Designing a minibinder against the fluoride channel FluC

The target is FluC from Actinomycetes, a fluoride-specific ion channel. The site is a mostly helical, largely hydrophobic surface, dotted with serines and threonines and edged by basic residues.

Target sequence: MTTLLIALGGGLGAVLRYLVDGALRRRLVEWSTAVINTTGSFVLGVLAGLAAKNGVGGETLAIIGTGVCGGYTTFSTATVETLTLLRDKRYREGVVYGLTTLVASVVAVWGGYALGAL

Starting binder, 93 residues: GHKLKKAKKKFKKLKKKGSDDVDELFEVMAEAGVLAVEAAFADDDEEFDESVQLLEDTQAEIEANAPGSLETLAKALGVHASTQGKLIAEPNN

In silico complex, binder last:
């Protein structure tokens, strides 16, 4: 049962990523993915903090954190977009985009965890 | 190049195996990212395109075999970090 719900959550997360990306892509281009990954990391952090300190069960963390947030975030796409910038000889932009995505996502998960663990 | 051919061979073996354990697929994906950075700085467009294709193919195989997990998300972040690390280590950056 839990494995099925995780998989359905992953599908839901992927659909949400697609819709958010469609809404953001025209204005943000590659930064749409950075926003998606940062917001997903924050939500995942909150869930992890809630699970650690505030009575949220492992099933909820697995379904929402692993499933939905896992399907919603896409660091592989961030990697491809970084590499696309390199293909176009936009090396500085590739470094800025890739590093910002990484740092923002790590900060977001830590901030979310701190919030969820209150 | 030789590293890319080796990585492609490893991917083909992993795909035939149909494993639920995706750790080796993530290793191939990370190798593809590093190879793509090297190809970009060598101005080798063919090697670059093949490396990116391998990365995308490996991602698709991972999603087919092991949909969403916290461990899967963390490993994908690790692949991004290793690709970014290679990019930063290049002398012209």
């Amino acid at each position: 049962m839990t494995t099925l719900l995780i998989a359905l959550g992953g599908g839901l997360g992927a659909v949400l990523r697609y819709l958010v990306d469609g809404a953001l892509r025209r204005r943000l281009v590659e930064w749409s993915t950075a926003v998606i990954n940062t917001t997903g990391s924050f939500v995942l952090g909150v869930l992890a903090g809630l699970a650690a300190k505030n009575g949220v069960g492992g099933e909820t963390l697995a379904i929402i954190g692993t499933g939905v947030c896992g399907g919603y975030t896409t660091f592989s796409t961030a990697t491809v977009e970084t590499l696309t910038l390199l293909r176009d000889k936009r090396y500085r932009e590739g470094v800025v985009y890739g590093l910002t995505t990484l740092v923002a996502s790590v900060v977001a998960v830590w901030g979310g965890y701190a919030l969820g663990a209150l | 190049g030789h590293k890319l051919k080796k990585a492609k061979k490893k991917f083909k073996k992993l795909k035939k195996k149909g494993s639920d354990d995706v750790d080796e697929l993530f290793e191939v994906m990370a190798e593809a990212g590093v190879l793509a950075v090297e190809a970009a700085f060598a101005d080798d467009d063919e090697e670059f395109d093949e490396s990116v294709q391998l990365l995308e193919d490996t991602q698709a195989e991972i999603e087919a075999n092991a949909p969403g997990s916290l461990e899967t998300l963390a490993k994908a972040l690790g692949v991004h970090a290793s690709t970014q690390g290679k990019l930063i280590a290049e002398p012209n950056n």

All structures and binding effects here are computed predictions, and experiments might show otherwise. Each variant is built on the best design so far and compared with it, and mutations always refer to the binder.

Is predicted binding tighter, looser or the same with A76Y and Q84I? Tighter, and both are carried forward. In binder helix 4, Tyr76 rests against target Ser76, which alanine only grazed. Ile84 gives up glutamine's hydrogen bond to the backbone of target Val95 but still lies against Gly98 and Leu99, a nonpolar patch that plausibly suits it. Either mutation could account for the gain.

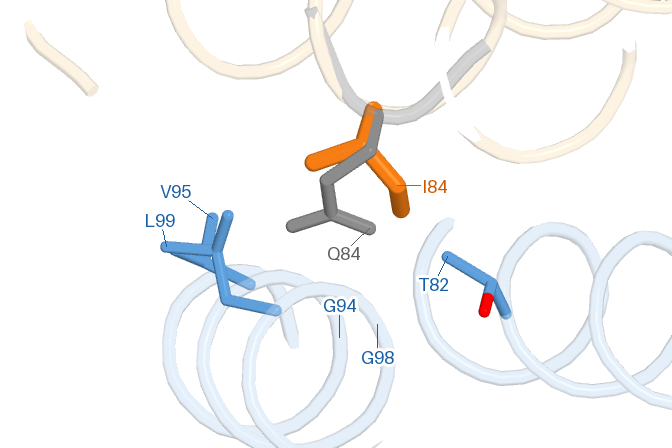
Q84I near target Val95, Gly98 and Leu99, with the old side chain gray, the new one orange and target residues blue. Dashes in these pictures mark polar contacts in a single prediction; the text counts only contacts that most of the models share.

Might the variant with L70V and L87A be expected to bind more poorly? No, it should bind better, and both are kept. Binder Val70 leaves target Leu44 for Gly65 while staying on Thr66. Binder Ala87 hardly reaches target Leu86 and Val95, where leucine sat, though neighboring binder Ile88 now meets Val95. These contacts do not readily explain the improvement.

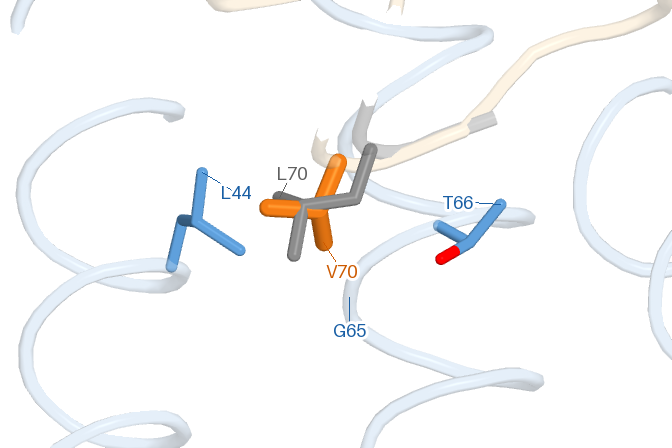
L70V beside target Leu44, Gly65 and Thr66.

Should the variant with F48A and D49E bind worse than the best design so far? Yes, it is predicted to be far worse, and it is dropped. In binder helix 3, Phe48 lay against target Leu83 and Arg87, while Asp49 formed a salt bridge with that arginine. The variant cannot be placed reliably, so its contacts are unknown. Glutamate keeps the charge, which makes the lost ring the likelier cause, though the pair cannot prove it.

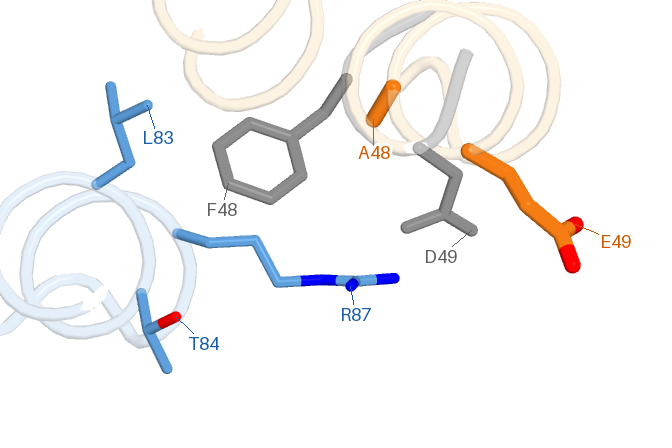
F48A and D49E laid onto the earlier pose, near target Leu83 and Arg87.

What is the verdict on L55K with T83L: tighter, looser or the same? Looser in the prediction, so neither stays. Binder Lys55 hydrogen-bonds to target Ser76 and meets Thr79, where leucine made only glancing contact. Binder Leu83 stays on target Thr79 but trades target Leu83 for Thr82. Binder Met29 and Tyr76 both lose target Ser76, so displaced packing or a partly buried charge may outweigh the new bonds.

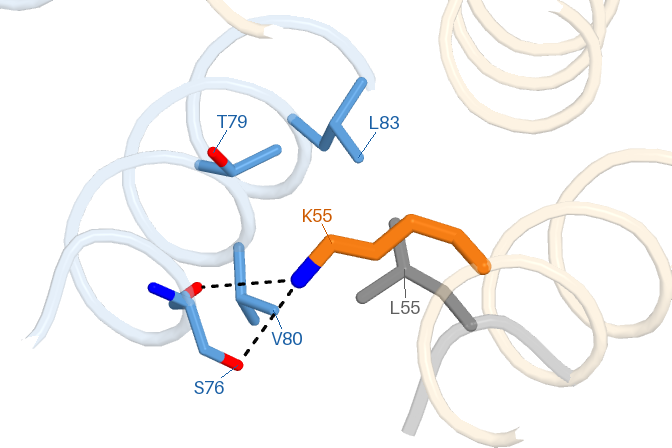
L55K among target Ser76, Thr79, Val80 and Leu83.

Might V37I with D43T weaken binding? Yes, poorer binding is expected, and the pair is set aside. Binder residue 37 shifts from target Leu86 to Leu83. In the nearby binder loop, Thr43 offers target Lys89 a hydrogen bond in place of aspartate's salt bridge. Losing that charge pairing is a plausible cost, though the altered packing may matter too.

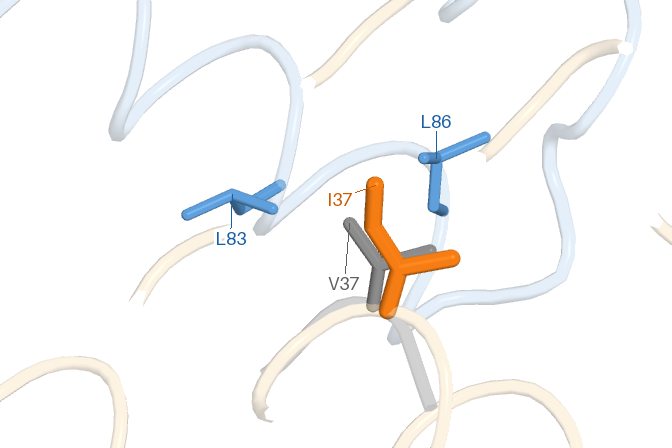
V37I beside target Leu83 and Leu86.

Should F48Q bind worse than the best design so far? Yes, far worse by prediction, so Phe48 stays. With its ring gone from target Leu83 and Arg87, no dependable bound arrangement emerges. This mutation isolates the position and suggests that a polar amide cannot replace a broad hydrophobic face against the leucine and the arginine's long side chain.

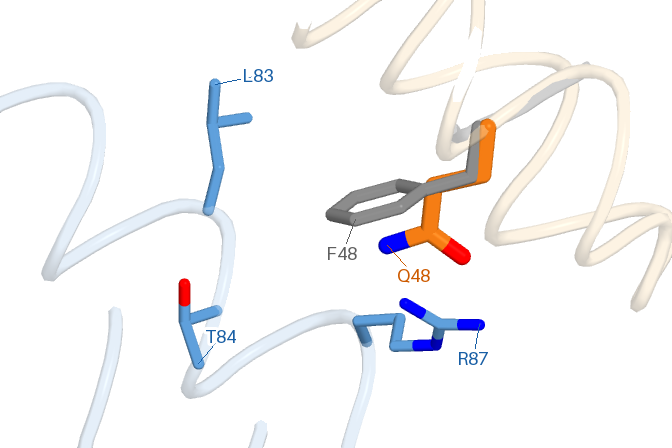
F48Q laid onto the earlier pose, near target Leu83, Thr84 and Arg87.

Does V79K make modelled binding tighter, looser or the same? Much looser, and it is discarded. Binder Val79 only brushed target Thr79, yet the lysine variant has no trustworthy placement. Lost contacts do not explain so large an effect; perhaps a long, charged side chain is hard to accommodate here.

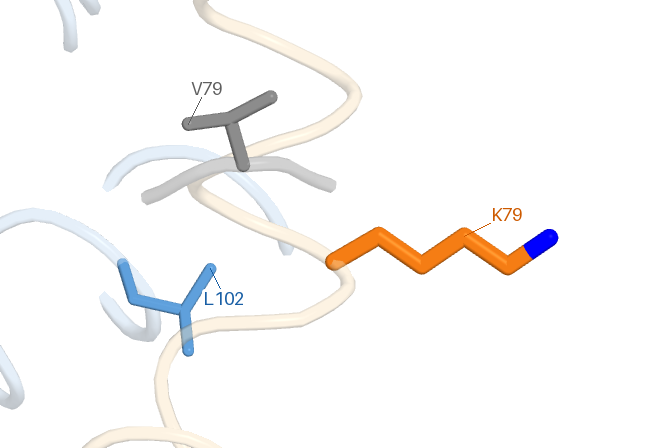
V79K laid onto the earlier pose, with target Leu102.

Might the variant with F41R and H80N bind more poorly? Yes, weaker binding is expected, and neither is kept. Binder Arg41 still leans on target Tyr91, as phenylalanine did. Binder Asn80 keeps a hydrogen bond to target Thr79 but loses histidine's packing on Ala78 and its bonds to the backbone of Thr79 and Gly98. Asparagine may be too short, although Arg41 could share the blame.

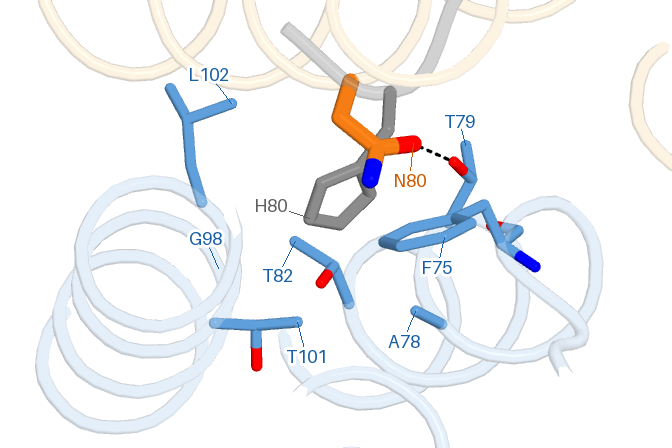
H80N near target Ala78, Thr79 and Gly98.

Should G68F bind worse than the best design so far? No, it is predicted to bind far better, and it is carried forward. The glycine in this binder loop scarcely reached target Ile6 and Thr66. Phe68 settles against target Leu44, Thr66, Cys69 and Gly70, and its backbone hydrogen-bonds to Thr66. The ring probably fills a shallow hollow lined by small residues, burying surface that glycine left open.

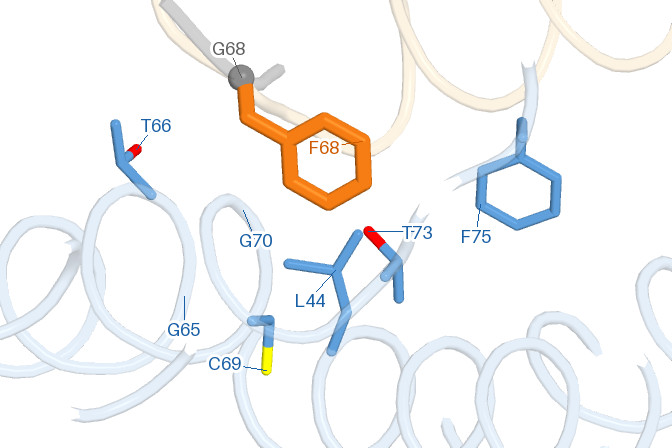
G68F with the old binder laid onto the new pose, near target Leu44, Thr66, Cys69 and Gly70.

Tighter, looser or the same: what is predicted for L73H with P91M? Tighter, and both are kept. Binder His73 retains leucine's contacts with target Leu44, Phe75 and Val109 and adds a hydrogen bond to Ser41. Histidine seems suited to a hydroxyl set among hydrophobic residues. Binder Met91 also reaches target Tyr91, whereas proline had no steady partner, so either change may contribute.

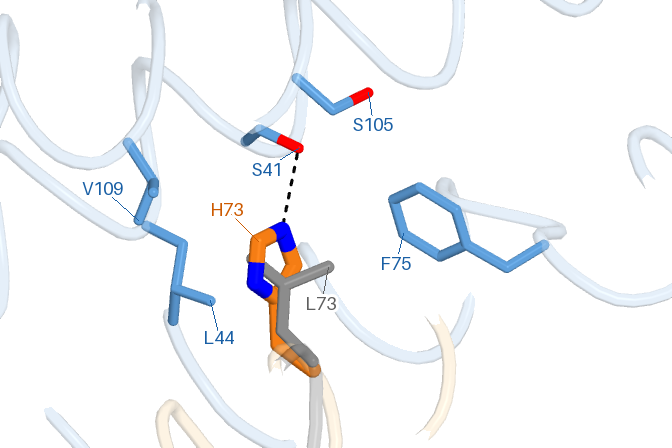
L73H among target Ser41, Leu44, Phe75 and Val109.

Might F41K with H73Y be expected to weaken binding? Yes, the prediction is poorer, and the pair is dropped. Binder Tyr73 still bonds to target Ser41 but loses Val109. Binder Lys41 only skims target Tyr91, against which phenylalanine packed, and binder Met91 loses that tyrosine too. Thinner packing at either spot could be responsible.

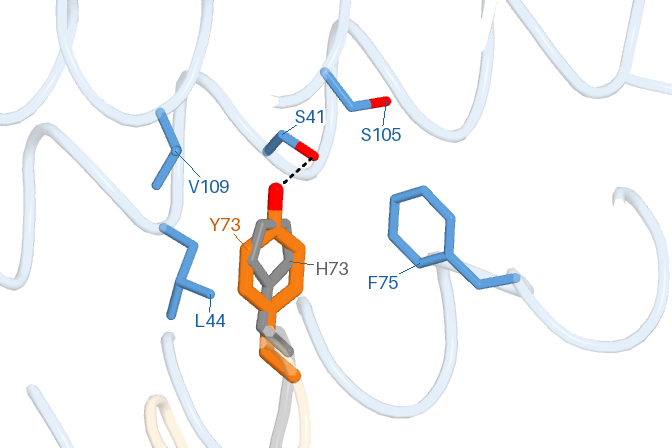
H73Y among target Ser41, Leu44, Phe75 and Val109.

Should T83V bind worse than the best design so far? No, predicted binding is about the same, and binder Thr83 stays. The similarly shaped valine touches the same target residues, Thr79 and Leu83, although binder Ala81 loses target Leu102. The threonine's hydroxyl therefore appears dispensable.

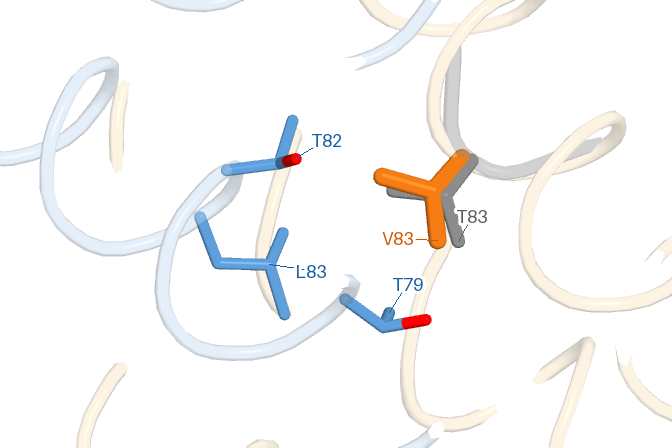
T83V beside target Thr79, Thr82 and Leu83.

What is the verdict on F68G: tighter, looser or the same? Far looser in the model, so Phe68 remains. Glycine abandons target Leu44, Thr66, Cys69 and Gly70 and merely grazes Ile6. A new salt bridge from binder Asp45 to target Arg87 apparently cannot make up for the ring.

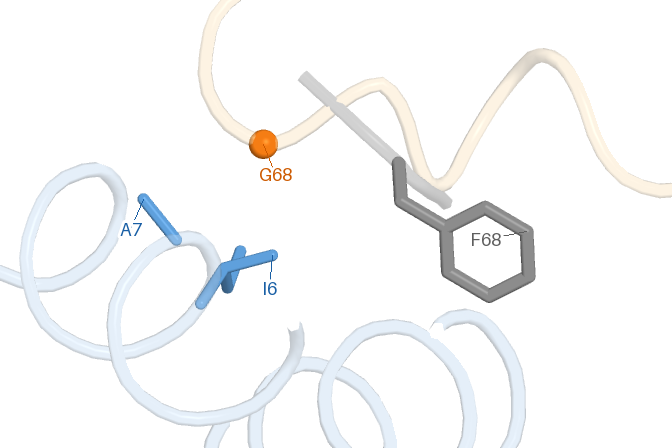
F68G with the old binder laid onto the new pose, near target Ile6 and Ala7.

Might the F68R variant bind more poorly? Yes, much poorer binding is expected, and it is discarded. Binder Arg68 hydrogen-bonds to the backbone of target Gly70 and Thr73, but gives up the ring's packing and brings its positive charge near target Arg17. Bulk alone seems insufficient; this spot appears to favor a nonpolar group.

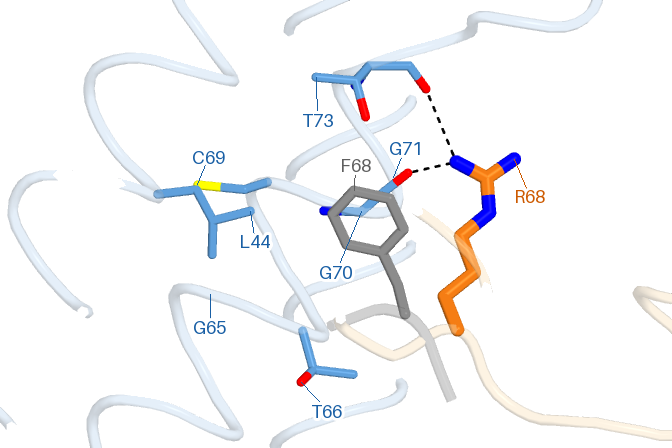
F68R near target Leu44, Thr66, Gly70 and Thr73.

Should F68L with S69T bind worse than the best design so far? Yes, it is predicted to be worse, and neither is kept. Binder Leu68 preserves phenylalanine's partners and adds target Phe75, while binder residue 69 hardly meets target Leu44 in either form. Elsewhere, binder Val70 loses target Leu44 and binder Leu77 loses target Phe75. The setback is milder than with glycine or arginine, consistent with leucine being a partial substitute, though Thr69 may play a part.

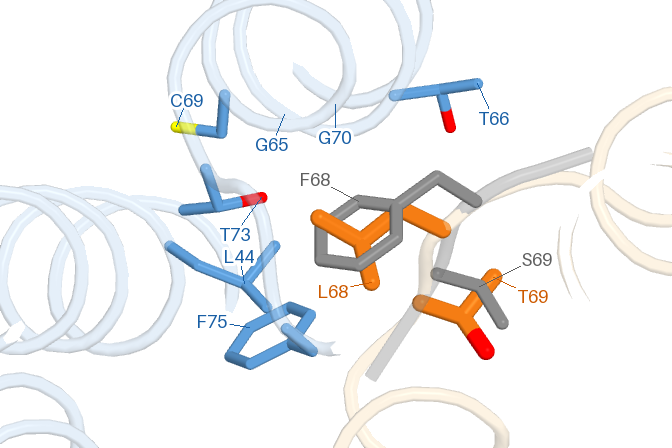
F68L and S69T near target Leu44, Thr66, Cys69, Gly70 and Phe75.

Is computed binding tighter, looser or the same with Q59D and V70L? Tighter, and both are carried forward. Binder Asp59 adds a hydrogen bond to target Ser76, which glutamine simply rested against. Binder Leu70 extends beyond target Leu44 to Ala48 and Tyr113. That wider hydrophobic reach may help, but the opposite swap was also part of an improved variant, so leucine cannot be credited alone.

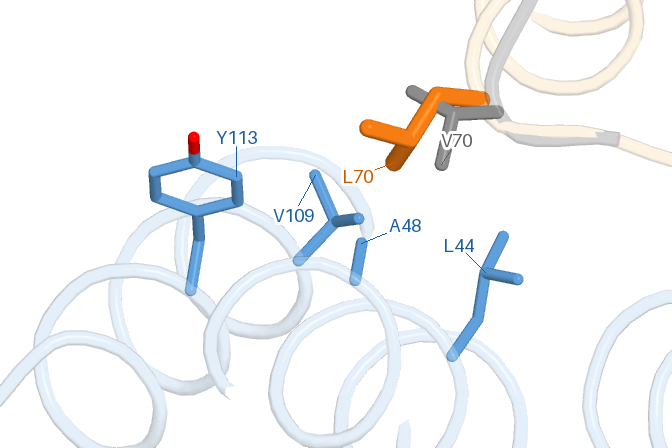
V70L among target Leu44, Ala48, Val109 and Tyr113.

Might D59Q with H80Q be expected to bind more poorly? No, predicted binding is similar, and the design stays unchanged. Binder Gln59 now hydrogen-bonds to target Ser76, as aspartate did. Binder Gln80 loses packing on target Ala78 and Gly98 but keeps histidine's bonds to Thr79 and the Gly98 backbone, plus its contact with Leu102. Glutamine may span a gap that asparagine could not.

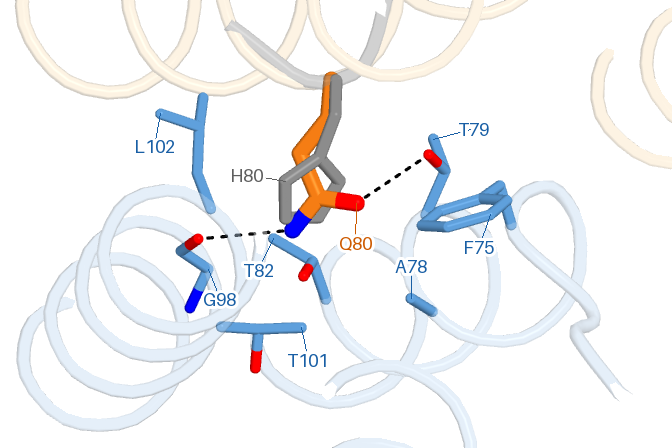
H80Q near target Ala78, Thr79, Gly98 and Leu102.

The best design overall carries Q59D, G68F, L73H, A76Y, Q84I, L87A and P91M, with position 70 back at its starting leucine. It is predicted to bind far better than the start, through a confidently modelled interface.

Final sequence: GHKLKKAKKKFKKLKKKGSDDVDELFEVMAEAGVLAVEAAFADDDEEFDESVQLLEDTDAEIEANAPFSLETHAKYLGVHASTIGKAIAEMNN

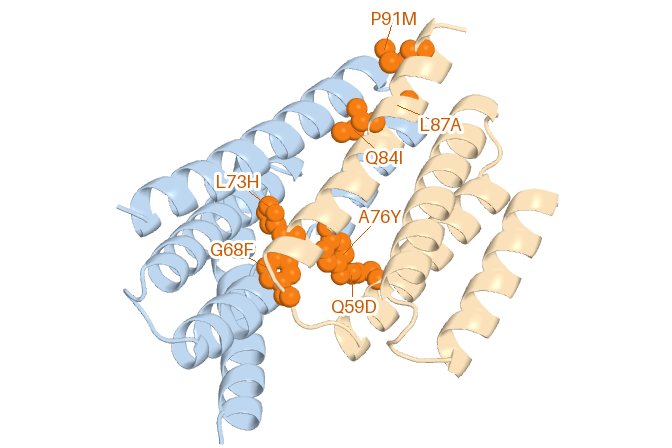
The whole final complex, with the target pale blue, the binder pale orange and side chains that differ from the start as orange spheres.

What does this target want from a binder? Most clearly, the predictions favor phenylalanine at binder position 48, against target Leu83 and Arg87, and at position 68, against target Leu44, Thr66, Cys69 and Gly70. Position 83 accepts either threonine or valine.

Paired mutations give less certain guidance. They favor histidine at binder position 73 for target Ser41, histidine or glutamine at 80 for target Thr79 and the Gly98 backbone, and a hydrogen-bonding residue at 59 for target Ser76. The best design also has hydrophobic side chains at 41, 70, 84 and 91, tyrosine at 76, and aspartates at 43 and 49 facing target Lys89 and Arg87.

The predictions argue against a small or polar residue at binder position 48, glycine or arginine at 68, and lysine at 79. Every variant that introduces lysine or arginine fares worse, though several carry another mutation, and new hydrogen bonds look most useful where the surrounding packing survives.